Design review of a minibinder against the glutaredoxin-like protein of Columba livia

Target sequence: MVLCFLSRTLQLGRYSCSPLGRHLCSTSTNKPVLTLFTKKPCPLCDEAMEVLEPYKKRFVLQEVDITLPENSAWYDKYKYDIPVFHLNGKFLMKHQVDIQKFEDQLMKLELQDDGNQ

Starting binder sequence: SNAEIRRILYYLGRVYRGSAEQVPGSPYRYIVEIELEYLNYFIKYIKEEPYIRIVRIERLSENRVRIFVIGIPEQ

Backbone model:
């Protein structure tokens, strides 16, 4: 079994594994993933995204439409709370953007992922 | 509970470009005003709630409606 030495191709390179395994190979900085739980129509969601527009280059946006059948668990959890935002999978804020909190968390993640640590 | 009904109705009022208010002296009666274009979505959410009923809908203007809603107290 060569998993310890040569399994890097099985774990990292072939199907988009953790970003940690690719930092040294590319010059790109790992961006945090901001998940927006949303529905259509959602005027409040549209307003929240307008506030985040200046920050769009500092994160990767993932939208989760809670009304789709595959997202029924999120529908049950968030149907009266959207927009809901998670940052790297962890709940961050809901309804309105808390810019101070968002910016603080972005900075913390950027410093941790900057490669000097 | 009345607190949860209130939360739901105030949220729905806000998300659909409107407001909600509890009728003074009537803890389970609410008036919700939203843009007409969102009325069917509001109704869809309310139909999912066993403790909330729409009593009446009034057209306020070309683009806005007023919805009279009652909460049914917990058993």

All structures and binding changes here come from computational prediction, not from measurement.

With L12F+E48M, predicted target binding is greatly diminished relative to the parent sequence, the best design so far. In the parent, L12 on binder helix 1 rests against target Y80, while E48 on helix 2 hydrogen-bonds to target Y75 and forms a salt bridge with target K79. The variant has no reliable bound structure, and the effects of the added ring and the lost charge cannot be separated.

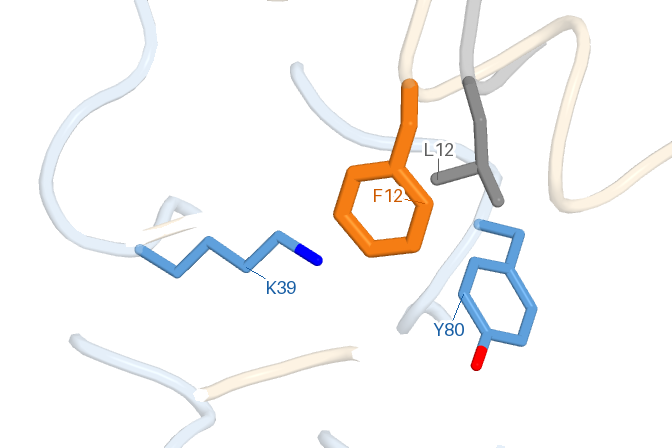
Binder L12F beside target K39 and Y80, with the old side chain gray, the new one orange and target residues blue. These views use one predicted model apiece and draw its polar contacts as dashes; only those that persist from model to model count as bonds in the text.

The binder with Y11K is expected to bind less avidly than the parent sequence. Y11, on helix 1, lies against target Y80, D81, I82 and H95 and hydrogen-bonds to the I82 backbone. With lysine, the binder sits differently and this position only grazes target L44, E47 and Q96. A flexible, charged chain seems a poor replacement for the broad ring.

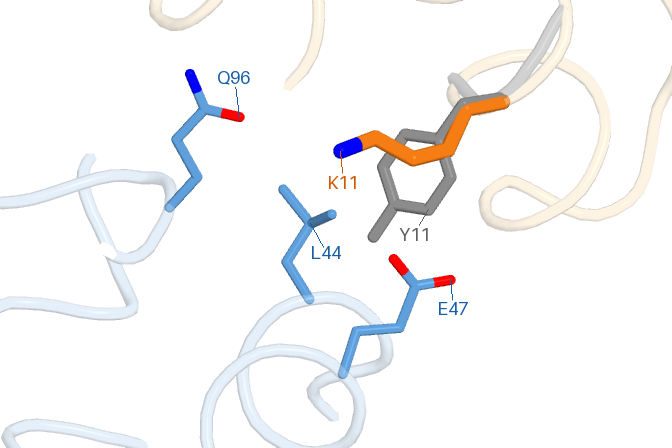
Y11K near target L44, E47 and Q96, with the old binder superimposed on the new pose.

Following Y11W+V15S+R17Y, the target is predicted to be bound far worse than by the parent sequence. Besides enlarging the ring at binder position 11, this design makes V15, which touches target L44, smaller and polar. It also removes the charge of loop residue R17, which leans on target P43 and pairs with target E47. No dependable complex emerges to show which change matters.

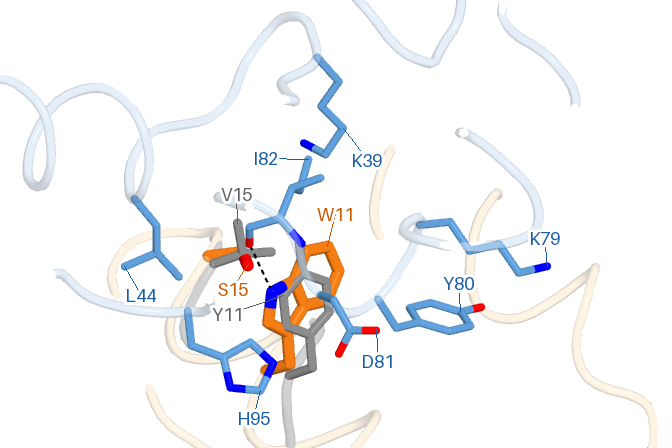
Y11W+V15S among target L44, Y80, D81, I82 and H95.

With E48I, predicted binding falls sharply, and the model cannot place the binder with confidence. Isoleucine can neither hydrogen-bond to target Y75 nor pair with target K79. Since this substitution stands alone, it suggests that the glutamate's polar contacts are important.

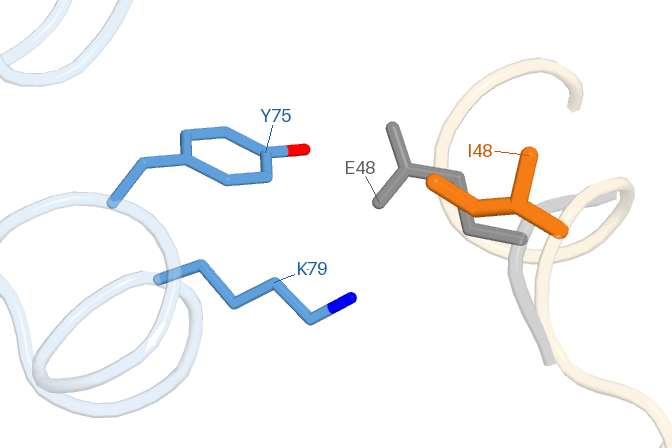
E48I beside target Y75 and K79, with the variant superimposed on the earlier design's pose.

The binder with Y45D should bind more avidly than the parent sequence, according to the model. Y45, on helix 2, touches target K39, Y75, K79 and Y80, hydrogen-bonding to K39 and, through its backbone, to Y80. Aspartate trades all this for a salt bridge with K39. Complementary charge apparently suits this lysine-flanked spot better than bulk does, and Y45D is carried forward.

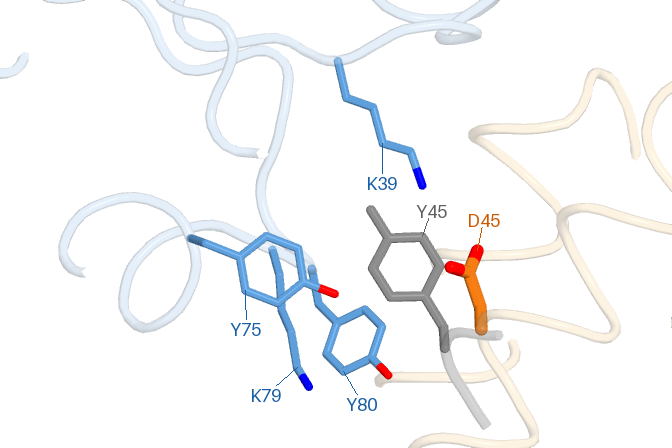
Y45D with target K39, Y75, K79 and Y80.

Following I8W+R17I+Y41I, the target is expected to be bound much worse than by the new parent sequence. Binder position 8 still meets target Y80, and position 41 still meets target P41. I17 touches target P43, L44 and E47 but cannot form the salt bridge. Despite some new packing elsewhere, binder Y11 loses target D81, H95 and its hydrogen bond to I82. These polar losses may outweigh the packing, though no single substitution can be blamed.

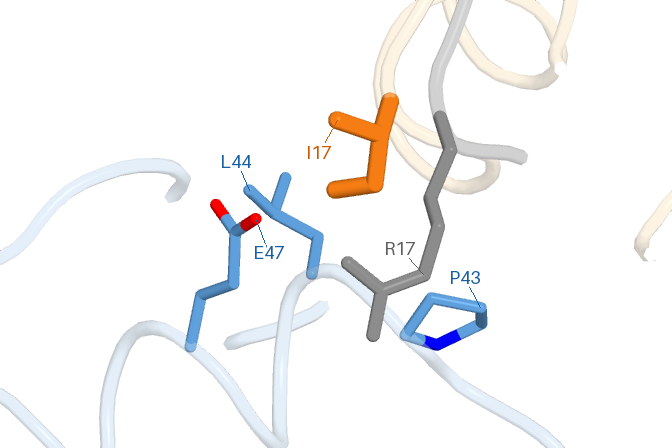
R17I with target P43, L44 and E47.

With Y38F, predicted binding is essentially preserved. Both rings, projecting from helix 2, cover target P41 and P43, so the hydroxyl appears dispensable. Aromatic faces commonly stack well against proline. The parent sequence keeps Y38.

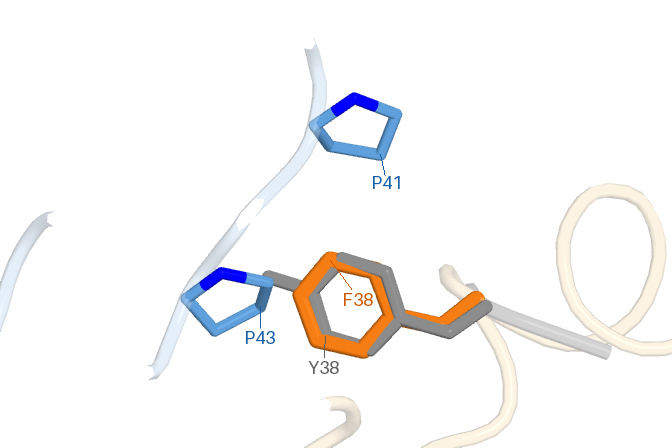
Y38F against target P41 and P43.

The binder with V15R+Y38D is predicted to bind far less avidly than the parent sequence. V15 packs against target L44 and shares a backbone hydrogen bond with it. Arginine instead bonds to the backbone of target P41 and brings positive charge near target K39. D38 leaves the prolines, and the links from binder Y16 to target K39 and from binder R17 to target E47 disappear. Both repulsion and lost packing could contribute.

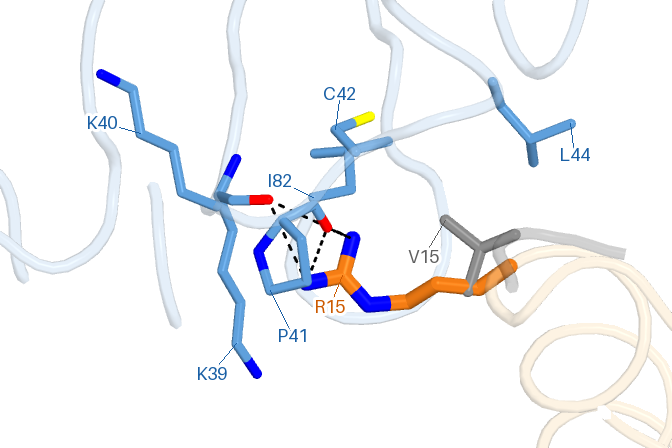
V15R near target K39, P41, C42 and L44.

Following R7S+Y11V, modelled binding is much worse than for the parent sequence. Serine on helix 1 gives up the salt bridge between R7 and target D81. V11 reaches only target Y80 and cannot hydrogen-bond to I82 as tyrosine does. Both side chains are probably too short for the old contacts, and a new one between binder V15 and target C42 does not compensate.

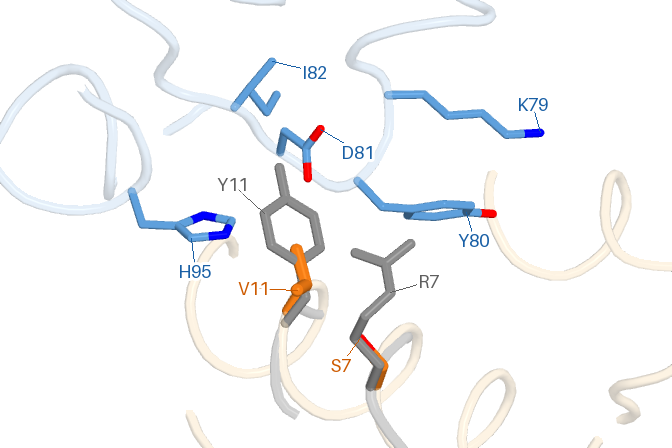
R7S+Y11V near target Y80, D81, I82 and H95.

With Y11F+V55T, predicted binding is enhanced. F11 stays against target Y80, D81 and I82 and adds K79, but loses H95 and the hydrogen bond. Position 55, on binder strand 3, has no lasting target contact before or after. Binder L12 also loses target Y80, and binder D45 its salt bridge, so the contacts do not explain the gain. Both substitutions enter the parent sequence.

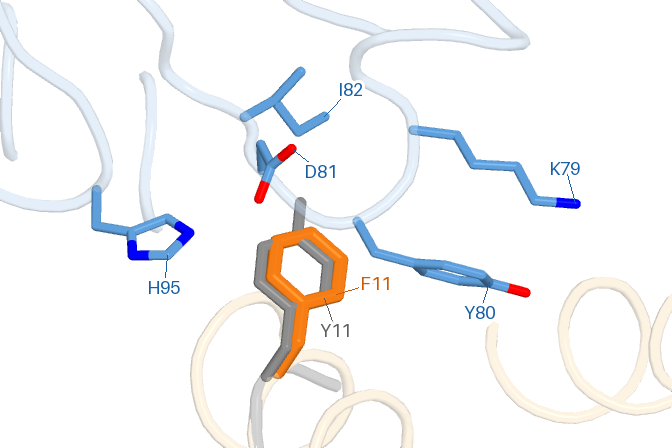
Y11F with target K79, Y80, D81, I82 and H95.

The binder with F11Y+V15L+Y41A is expected to bind more avidly than that parent sequence. Y11 regains target H95 and the hydrogen bond to the I82 backbone. L15 packs against target C42 rather than L44, while keeping the backbone bond to L44. A41 still touches target P41, suggesting that a ring is unnecessary there, and binder D45 pairs with target K39 again. The credit cannot be divided, and all three substitutions are carried forward.

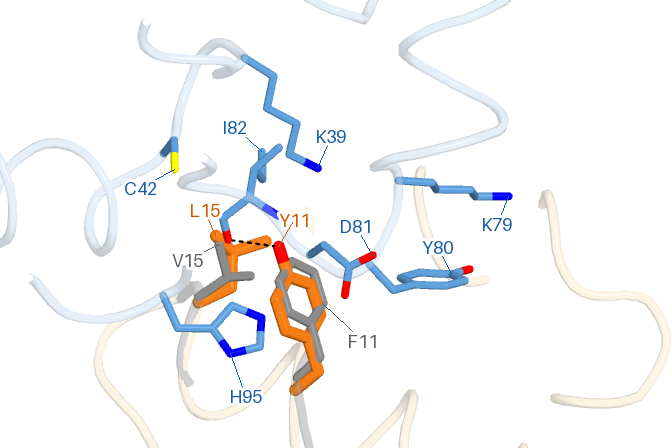
F11Y+V15L with target C42, Y80, D81, I82 and H95.

Following A41L+E48W, the target is predicted to be bound worse than by the parent sequence. Leucine keeps the contact with target P41, but tryptophan abandons target Y75 and K79 without finding another partner. Binder L15 loses target C42, and binder R7 comes near the like-charged target K94. The decline fits a need for glutamate at 48, although A41L may contribute.

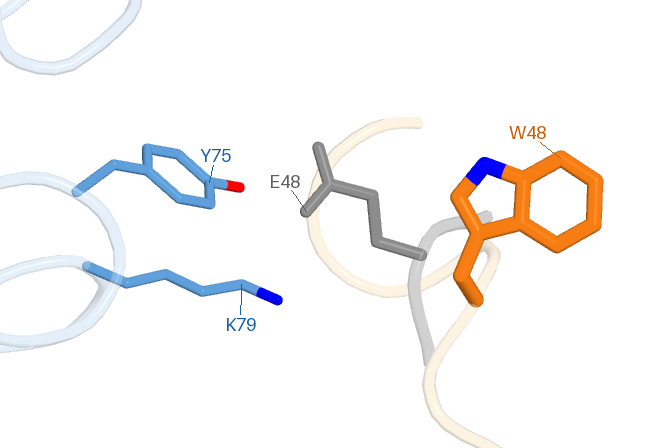
E48W beside target Y75 and K79.

With Y16W+Y38N+E49L, predicted binding is strongly diminished. W16, on helix 1, touches target P41 and P43 but lacks the tyrosine's hydrogen bond to target K39, while N38 leaves both prolines. In the loop after helix 2, L49 still rests on target Y80 but loses the glutamate's hydrogen bond to it and salt bridge with K79. Binder E48 also parts from that lysine, so the cost may be spread over several sites.

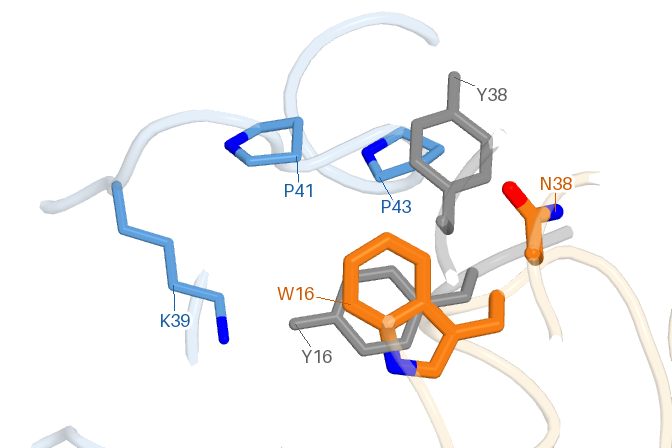
Y16W+Y38N with target K39, P41 and P43.

The binder with Y38K is expected to bind far less avidly than the parent sequence. Lysine still touches target P41 and P43, so the contacts alone do not account for the drop. Since phenylalanine is tolerated here, the prolines probably prefer a flat, uncharged ring to a thin, charged chain.

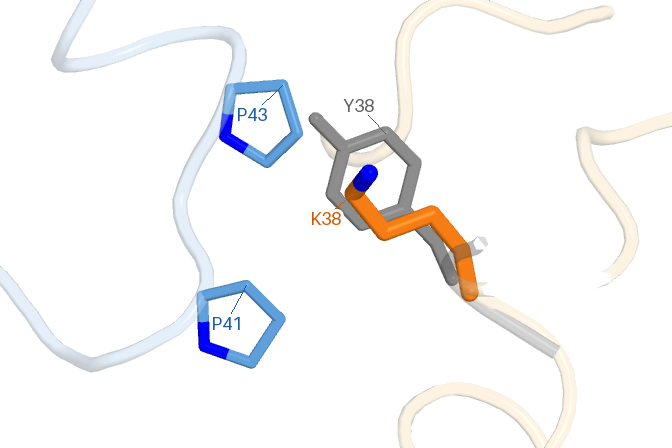
Y38K against target P41 and P43.

Following L15M+Y16I+E49K, modelled binding is far worse than for the parent sequence, with no trustworthy bound arrangement. The substitutions alter the side chain against target C42, remove the hydroxyl that bonds to target K39, and put a positive charge where glutamate pairs with target K79. Charge repulsion is a plausible cause but is not isolated.

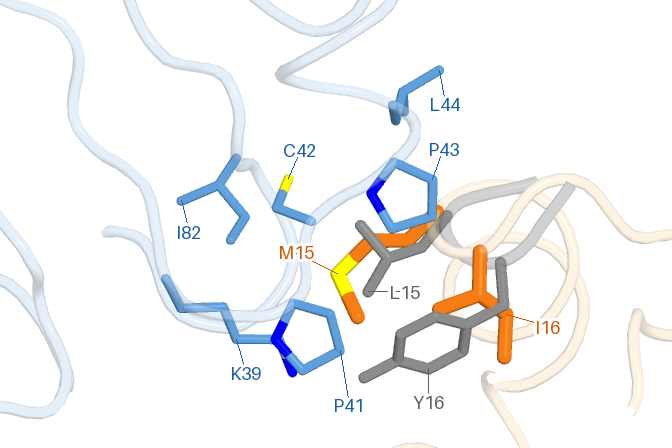
L15M+Y16I near target K39, C42, P43 and L44, with the variant superimposed on the earlier design's pose.

With L15E+E48M, predicted binding drops steeply. E15 touches target C42 and L44 and hydrogen-bonds to the L44 backbone, but puts a charge against largely nonpolar side chains. M48 only brushes target Y75 and loses K79. Either change could be costly, and the second echoes E48I.

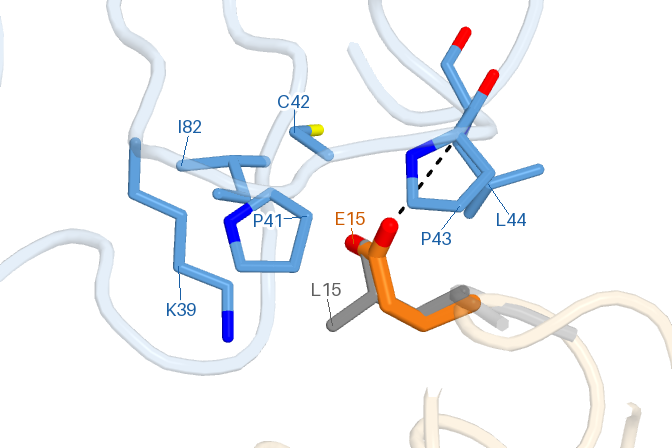
L15E with target C42 and L44.

The binder with L15V+Y16D is predicted to bind much less avidly than the parent sequence, and its placement is uncertain. Valine shortens the side chain that meets target C42, while aspartate removes the ring that lies on target P43 and bonds to K39. Earlier parents accommodate V15, which makes Y16D the likelier cause, though it is not tested alone.

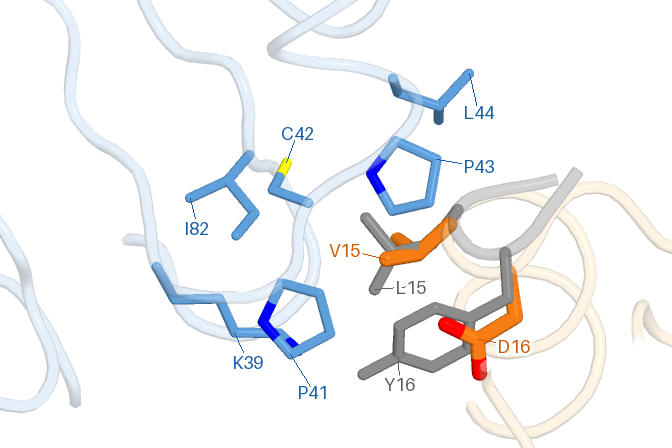
L15V+Y16D near target K39, C42, P43 and L44.

The best design overall is the one reached with F11Y+V15L+Y41A, which differs from the start by V15L+Y41A+Y45D+V55T. It has a confidently modelled interface and is predicted to bind far better than the starting binder.

Final binder sequence: SNAEIRRILYYLGRLYRGSAEQVPGSPYRYIVEIELEYLNAFIKDIKEEPYIRITRIERLSENRVRIFVIGIPEQ

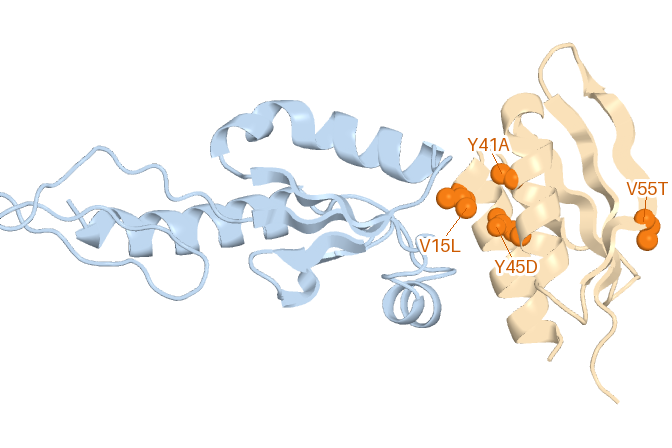
The final complex, with the target pale blue, the binder pale orange and side chains that differ from the start as orange spheres.

For this target, the predictions favor aromatic and nonpolar packing backed by well-placed acids. Binder position 11 suits tyrosine or phenylalanine against target Y80, D81 and I82, with binder I8 and L12 also covering Y80. Target P41 and P43 favor a ring at binder position 38, while alanine suffices at 41. The best design also sets L15 against target C42, Y16 against target K39 and P43, and R17 against target E47, although these are varied only in combination. The acids are binder D45, facing target K39, and binder E48 and E49, facing target K79 and hydrogen-bonding to target Y75 and Y80 respectively. The predictions argue most directly against lysine at binder positions 11 and 38 and a hydrophobic replacement for E48, and more tentatively against charge at 15 or the loss of Y16, R17 or E49.